User: How does a small protein cover a greasy, mostly helical surface while accommodating the charged side chains around it? That is the problem at this site on ribonucleoside-diphosphate reductase from Pseudonocardiaceae, and the starting point is an 88-residue minibinder.

Target sequence: MPQDVTDAAPVTPTRSRRRLPRVRSGYRLDVDIGGTEFGMTVNVDGDQRLGAVFLDHSKHGSFTHGLVATISELLSTALAYGMPVDEFVERFLHTRFDPCGLTSDPDIRWAASPMDYLARRIGKDFLPRQRQITLGITDANTAAVTA

Starting binder: YKPAGKRVARVMKKILSETKGPKHRKKIREFIRAHEKAVNEGNFKEIALTLVEFLFFLYANGLMGNLPLMNRLLRNIKKLIRAMPADS

Structure prediction before any mutation:
């Protein structure tokens, strides 16, 4: 039976900013979405809960790079103030903007945007399977986006 | 943090004043209202999420053409983040 080892909805009061531990753990992946490569860095806390997310894109110009950095900072801020993973996924799943299309992630073959991809990746890695099914981010059943 | 939140709201309102499409204008007003509500309530999680969604809305709809105004938006967002209370 699958074991849910990650708390999917750490409800922390919004008035307190949660800090990451001194020693940071997590993962980094590179993914191609619709022909554009992104780097995604995920940090977890000592309980393996989602602590910070960074998205980077080295191929864009200086403004686009600054935009992505600001988004990453905002997302990490929301996590620090207790954003539940469910809320993150619900807000960004199915968002549509370029680049979109096929991805190099075998578990998420299609994404409507880089944020849709990020929501799906985070949902798969941090939510219980029942919540993934409810949200529609199960492995092989990611719906293809038709033009 | 509230003064920094109000400065971000002012930039959002400037963006609204430069936006012509009625559907886009309606969405921007909704973002402004949500941002002002979250700032007033001290809901820092909601402030951050609303601004992420706003940035993606602008990007996805081609509304980031005024680069000086967009850079002003990003600067004020960073100032707002820095003004939020630290964990204690």
């Amino acid at each position: 039976m699958p074991q849910d080892v990650t708390d999917a909805a750490p409800v922390t009061p919004t008035r307190s900013r949660r800090r990451l531990p001194r020693v940071r753990s997590g993962y980094r992946l590179d993914v191609d979405i619709g022909g554009t490569e992104f780097g995604m860095t995920v940090n977890v806390d000592g309980d393996q809960r989602l602590g910070a997310v960074f998205l980077d894109h080295s191929k864009h110009g200086s403004f686009t790079h600054g935009l992505v950095a600001t988004i990453s900072e905002l997302l990490s801020t929301a996590l620090a103030y207790g954003m539940p993973v469910d809320e993150f996924v619900e807000r960004f799943l199915h968002t549509r903007f370029d680049p979109c299309g096929l991805t190099s992630d075998p578990d998420i073959r299609w994404a409507a945007s880089p944020m849709d991809y990020l929501a799906r990746r985070i949902g798969k890695d941090f939510l219980p399977r029942q919540r993934q099914i409810t949200l529609g981010i199960t492995d092989a059943n990611t719906a293809a986006v038709t033009a | 943090y509230k003064p920094a939140g109000k400065r971000v709201a002012r930039v959002m309102k400037k963006i609204l004043s430069e936006t012509k499409g009625p559907k886009h204008r309606k969405k921007i007003r909704e973002f402004i209202r949500a941002h002002e509500k979250a700032v007033n309530e001290g809901n820092f999680k909601e402030i951050a999420l609303t601004l992420v969604e706003f940035l993606f809305f602008l990007y996805a709809n081609g509304l980031m053409g005024n680069l000086p105004l967009m850079n002003r938006l990003l600067r004020n967002i960073k100032k707002l983040i820095r003004a939020m209370p630290a964990d204690s």

Advisor: The binder lays helices 3 and 4 across a nonpolar stretch that includes target F63, L67, L74, F92 and F97, with target E87 and R91 offering salt bridges. Every structure here, and every gain, loss or lack of change, is a computed estimate rather than a measurement.

User: What does the first step, D87E in binder helix 4, do?

Advisor: It gives an equally good predicted binder. Aspartate grazes target S16, R17 and R19, and the longer glutamate only brushes the arginines. The starting sequence remains the working design.

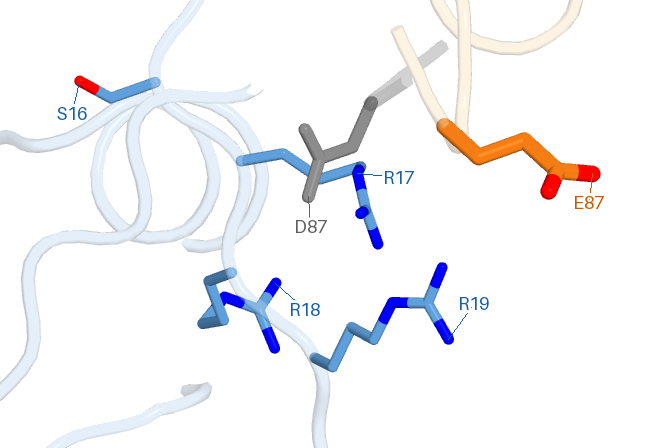
D87E near target S16, R17, R18 and R19, with the old side chain gray, the new one orange and target residues blue. These views use one predicted model apiece and draw its polar contacts as dashes; only those that persist from model to model count as bonds in the text.

User: And K2R, in helix 1?

Advisor: Predicted binding is essentially unchanged. Neither basic side chain makes lasting contact with the target, so K2 stays.

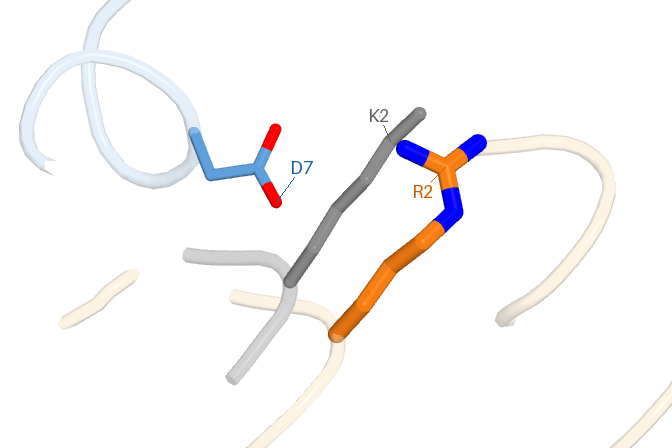
K2R, shown with target D7.

User: What about F56M, in helix 3?

Advisor: This is a better predicted binder. Phenylalanine rests against target I71, F97 and M115. Methionine gives up I71, keeps the others and reaches F92 and T95, while binder I81 gains a backbone hydrogen bond to target R17. A flexible nonpolar chain may follow this surface better than a rigid ring. M56 enters the working design.

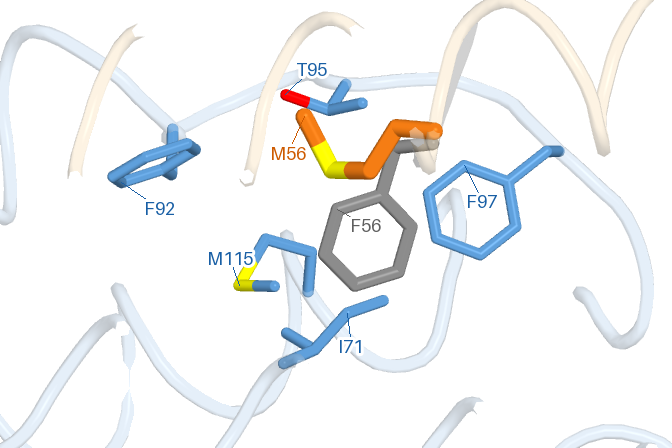
F56M among target I71, F92, T95, F97 and M115.

User: How does L49A, on the same helix, fare?

Advisor: The result is a better predicted binder. Leucine presses against target A78, M83, R91 and F92, whereas alanine only skims the last three. Binder K45 picks up target Y81 and binder M84 meets target T77, though the bond from I81 is lost. Perhaps leucine crowds this spot and a methyl group lets the helix settle. A49 is carried forward.

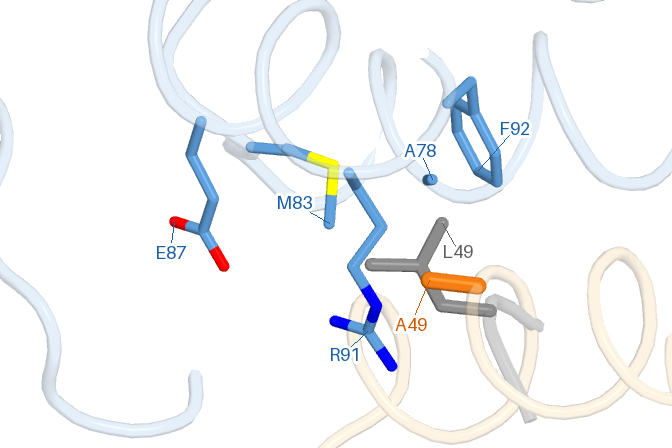
L49A with target A78, M83, E87, R91 and F92.

User: What happens next door with T50I?

Advisor: It is neither a better nor a poorer predicted binder. Threonine hydrogen-bonds to target R91, which isoleucine, lacking a hydroxyl, merely grazes. Binder A60 also loses target F97. Neither contact seems essential, and T50 stays.

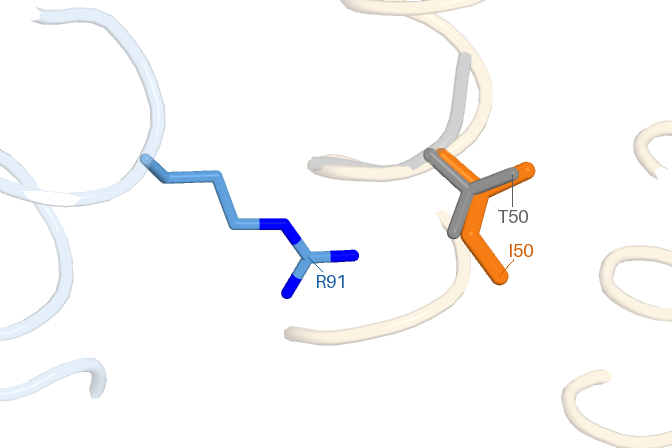
T50I beside target R91.

User: Does E53Q change anything?

Advisor: The variant is a comparable predicted binder. Glutamate lies along target R91 and forms a salt bridge with it; glutamine lies there too and makes a hydrogen bond, which may be an adequate substitute. Binder A60 again leaves target F97. The replacement is not kept.

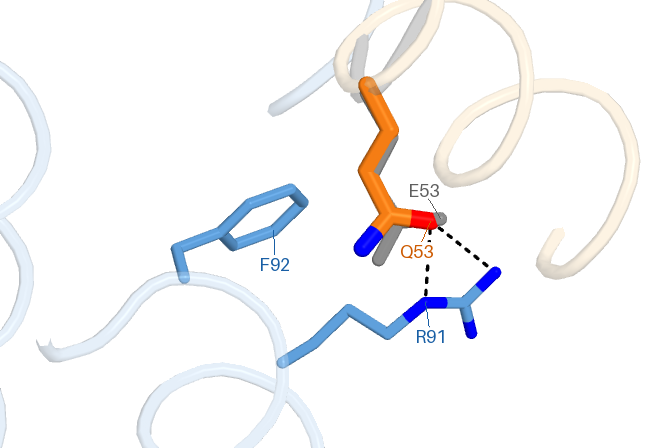
E53Q with target R91 and F92.

User: What of L74Q, in binder helix 4?

Advisor: Predicted binding holds level. Leucine touches target F63, L67 and T70. Glutamine keeps only T70 but hydrogen-bonds to it, and binder K45 reaches target P13. The polar bond may offset the lost nonpolar contact. The working design keeps leucine.

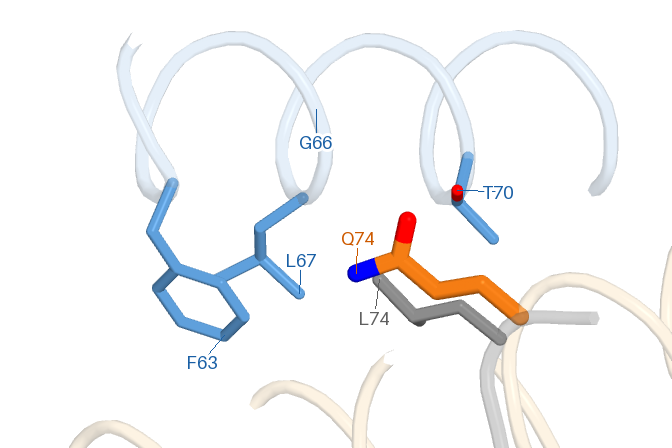
L74Q facing target F63, G66, L67 and T70.

User: Back in helix 3, what does E53W do?

Advisor: It yields about as good a predicted binder. The salt bridge disappears, but tryptophan hydrogen-bonds to the backbone of target R91 and leans on R91, F92 and T95. Binder A49 gains target R91, and binder Y59 bonds to the backbone of target D98. These additions bring no net benefit, so E53 stays.

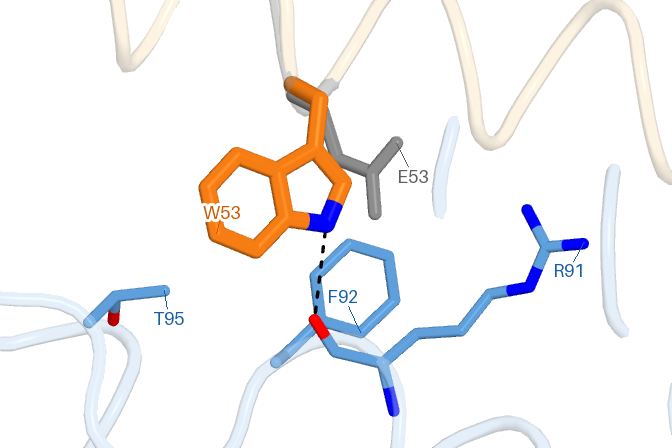
E53W with target R91, F92 and T95.

User: And L67Q, in binder helix 4?

Advisor: There is little to choose between them as predicted binders. Leucine sits against target F63, glutamine hardly reaches it, and binder A60 loses target F97. This leucine's contact seems dispensable, but the replacement is not adopted.

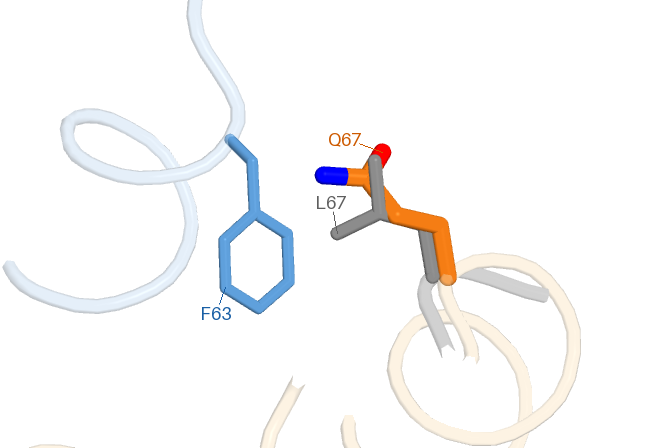
L67Q beside target F63.

User: How does T50E turn out?

Advisor: It is a similar predicted binder. An acid near target R91 could in principle pair with it, but glutamate only brushes the arginine. Threonine's hydrogen bond goes, as does binder A60's contact with target F97. T50 remains.

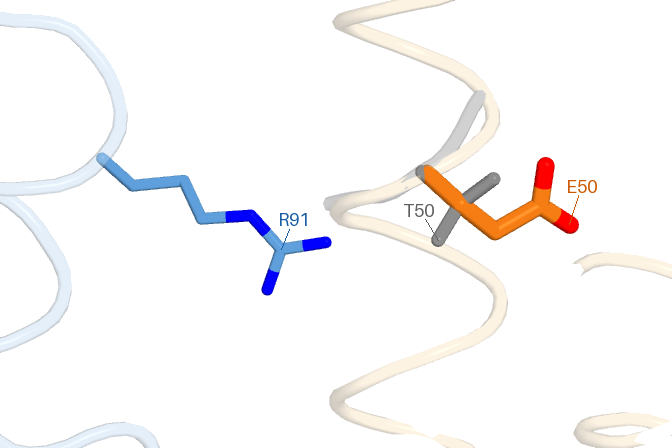
T50E next to target R91.

User: What about L74K in the binder?

Advisor: Predicted binding stays much the same. Lysine keeps target T70 and gives up F63 and L67. It matches leucine without glutamine's hydrogen bond, which suggests that this position is simply tolerant. Leucine stays.

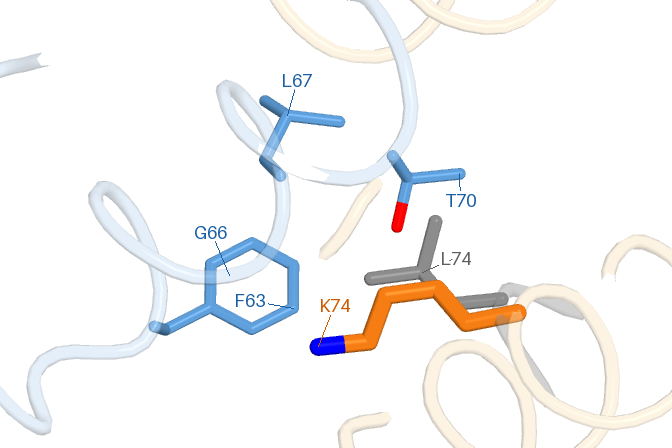
L74K with target F63, G66, L67 and T70.

User: What does K45P do in helix 3?

Advisor: It makes for an equivalent predicted binder. Lysine touches target A78, Y81 and M83 and forms a salt bridge with E87; proline retains only Y81 and M83. Binder A49 gains target R91, while binder F44 loses target R15. The bridge appears to contribute little, though K45 is kept.

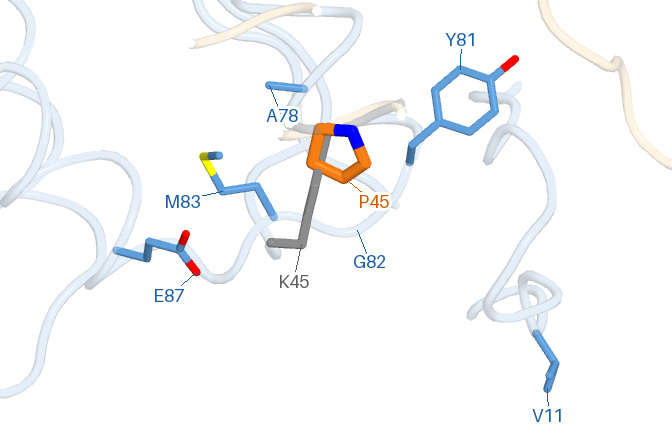
K45P with target V11, A78, Y81, G82, M83 and E87.

User: And its neighbor, with F44Q?

Advisor: This step leaves predicted binding about where it is. Phenylalanine contacts target R15 and Y81, glutamine only Y81, and binder M84 slips off target T77. An aromatic ring seems optional here. The working design is unchanged.

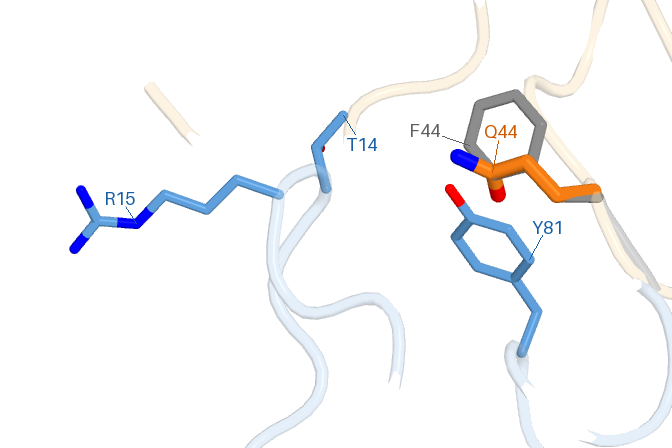
F44Q near target T14, R15 and Y81.

User: What is the effect of A49W?

Advisor: It is a far poorer predicted binder. Where alanine skims target M83, R91 and F92, tryptophan presses on them all and on F88. Meanwhile binder K45 loses target A78, binder E53 no longer lies along target R91, and binder A60 loses target F97. The ring probably props the helix away from the surface, consistent with alanine outdoing leucine. A49 stays.

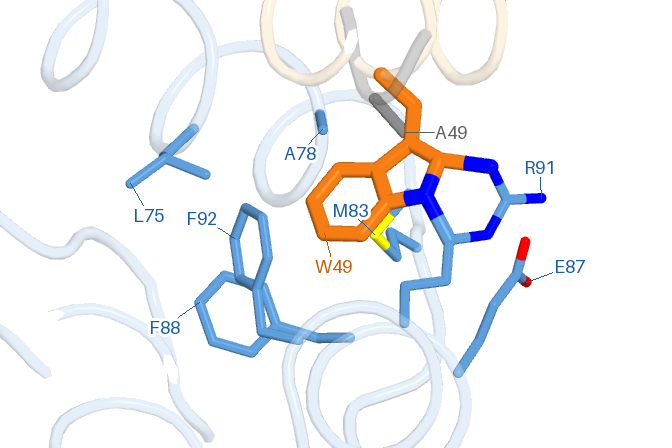
A49W among target L75, A78, M83, E87, F88, R91 and F92.

User: How about M70Q, in helix 4?

Advisor: The two are comparable predicted binders. Methionine touches target F63, while glutamine has no persistent partner. Once more, a single contact with F63 seems expendable. M70 is retained.

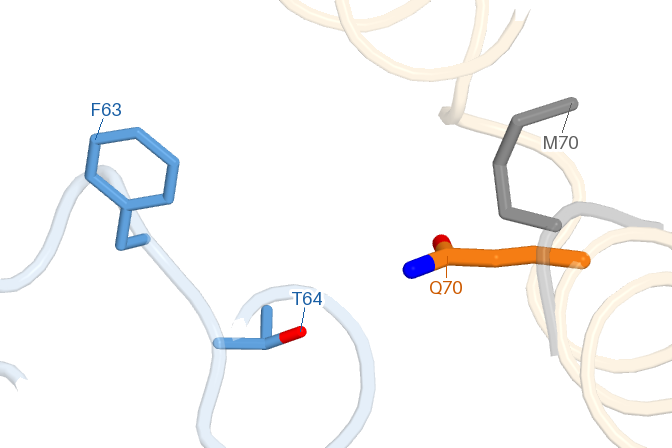
M70Q with target F63 and T64.

User: What does V52W do in helix 3?

Advisor: That replacement gives a poorer predicted binder. Valine nestles against target L74, L75 and F92. Tryptophan adds A78, M83, F88 and R91, and binder A49 gains target R91, but binder E53 stops lying along that arginine. The wider contact likely reflects crowding in a space that valine already fills. V52 stays.

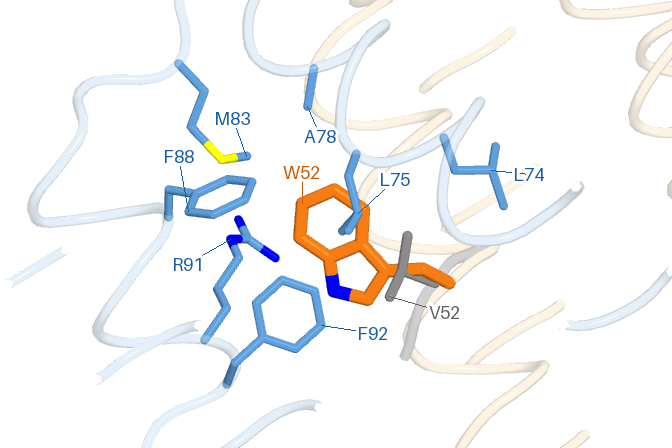
V52W among target L74, L75, A78, M83, F88, R91 and F92.

User: And A48P?

Advisor: It is no better or poorer a predicted binder. Proline meets the same target L74, T77 and A78 as alanine, so its compact ring apparently fits. Binder I81 regains its backbone bond to target R17, while binder K45, A60 and M84 lose target A78, F97 and T77, respectively. Alanine remains.

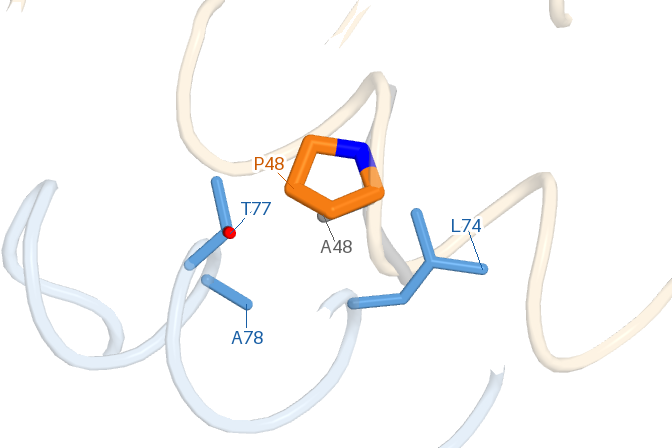
A48P against target L74, T77 and A78.

User: What happens with P85K, in helix 4?

Advisor: The design becomes a better predicted binder. Proline's backbone hydrogen-bonds to target Y81; lysine instead lies against target R17, despite their like charges. Binder M84 trades its packing against target T77 and Y81 for a backbone bond to Y81, binder S88 also bonds to that tyrosine, and binder A49 gains target R91. Charge does not explain the gain; removing proline may let the helix end rearrange around Y81. K85 joins the working design.

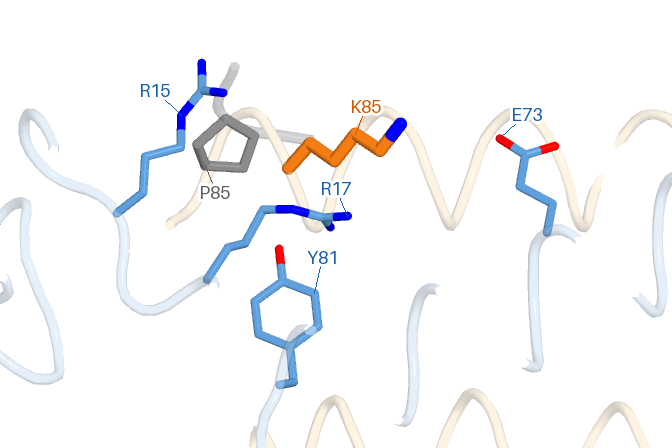
P85K with target R15, R17, E73 and Y81.

User: What about M56D?

Advisor: It is a poorer predicted binder. Aspartate keeps target T95 and F97 but loses methionine's contacts with F92 and M115. It is shorter, and it probably pays a price for placing a charge among nonpolar groups. M56 stays.

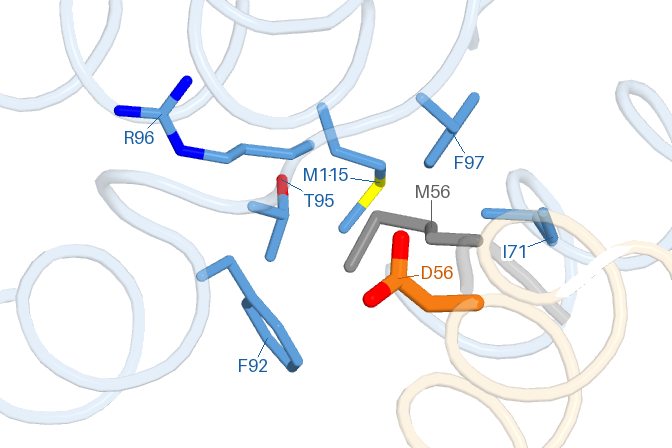
M56D with target I71, F92, T95, R96, F97 and M115.

User: Which design comes out best overall?

Advisor: The one carrying F56M, L49A and P85K. It is a far better predicted binder than the start, and its interface is modelled with confidence.

Final binder: YKPAGKRVARVMKKILSETKGPKHRKKIREFIRAHEKAVNEGNFKEIAATLVEFLMFLYANGLMGNLPLMNRLLRNIKKLIRAMKADS

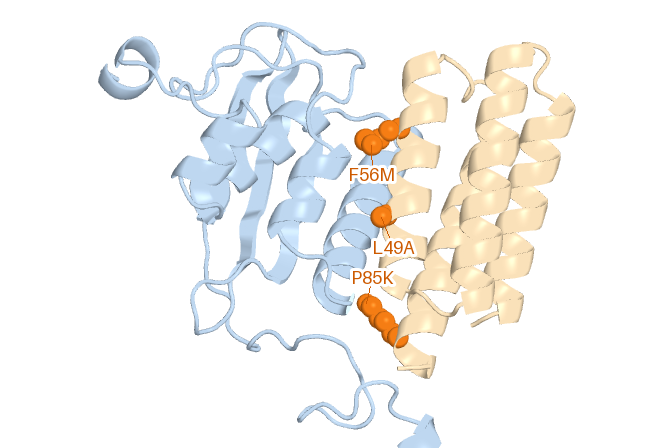
The final complex, with the target pale blue, the binder pale orange and side chains that differ from the start as orange spheres.

User: So what does this target want from a binder?

Advisor: The predictions favor a close-fitting helix 3 with modestly sized nonpolar side chains. Binder position 49 does best with alanine, facing target M83, R91 and F92. Position 52 prefers valine to tryptophan against target L74, L75 and F92. Position 56 favors flexible methionine, spanning target F92, T95, F97 and M115. At the end of helix 4, lysine is preferred to proline at 85, with binder M84 and S88 hydrogen-bonding to target Y81.

Binder positions 44, 45, 48, 50, 53, 67, 70 and 74 tolerate the replacements tried, one at a time, and neither salt bridge tested appears necessary. Binder L51, L55, Y59, I77 and I81 also line the interface, but their preferences are untested. The predictions argue against bulk at 49 or 52, against a short acidic side chain at 56, and against assuming that more contacts mean tighter binding.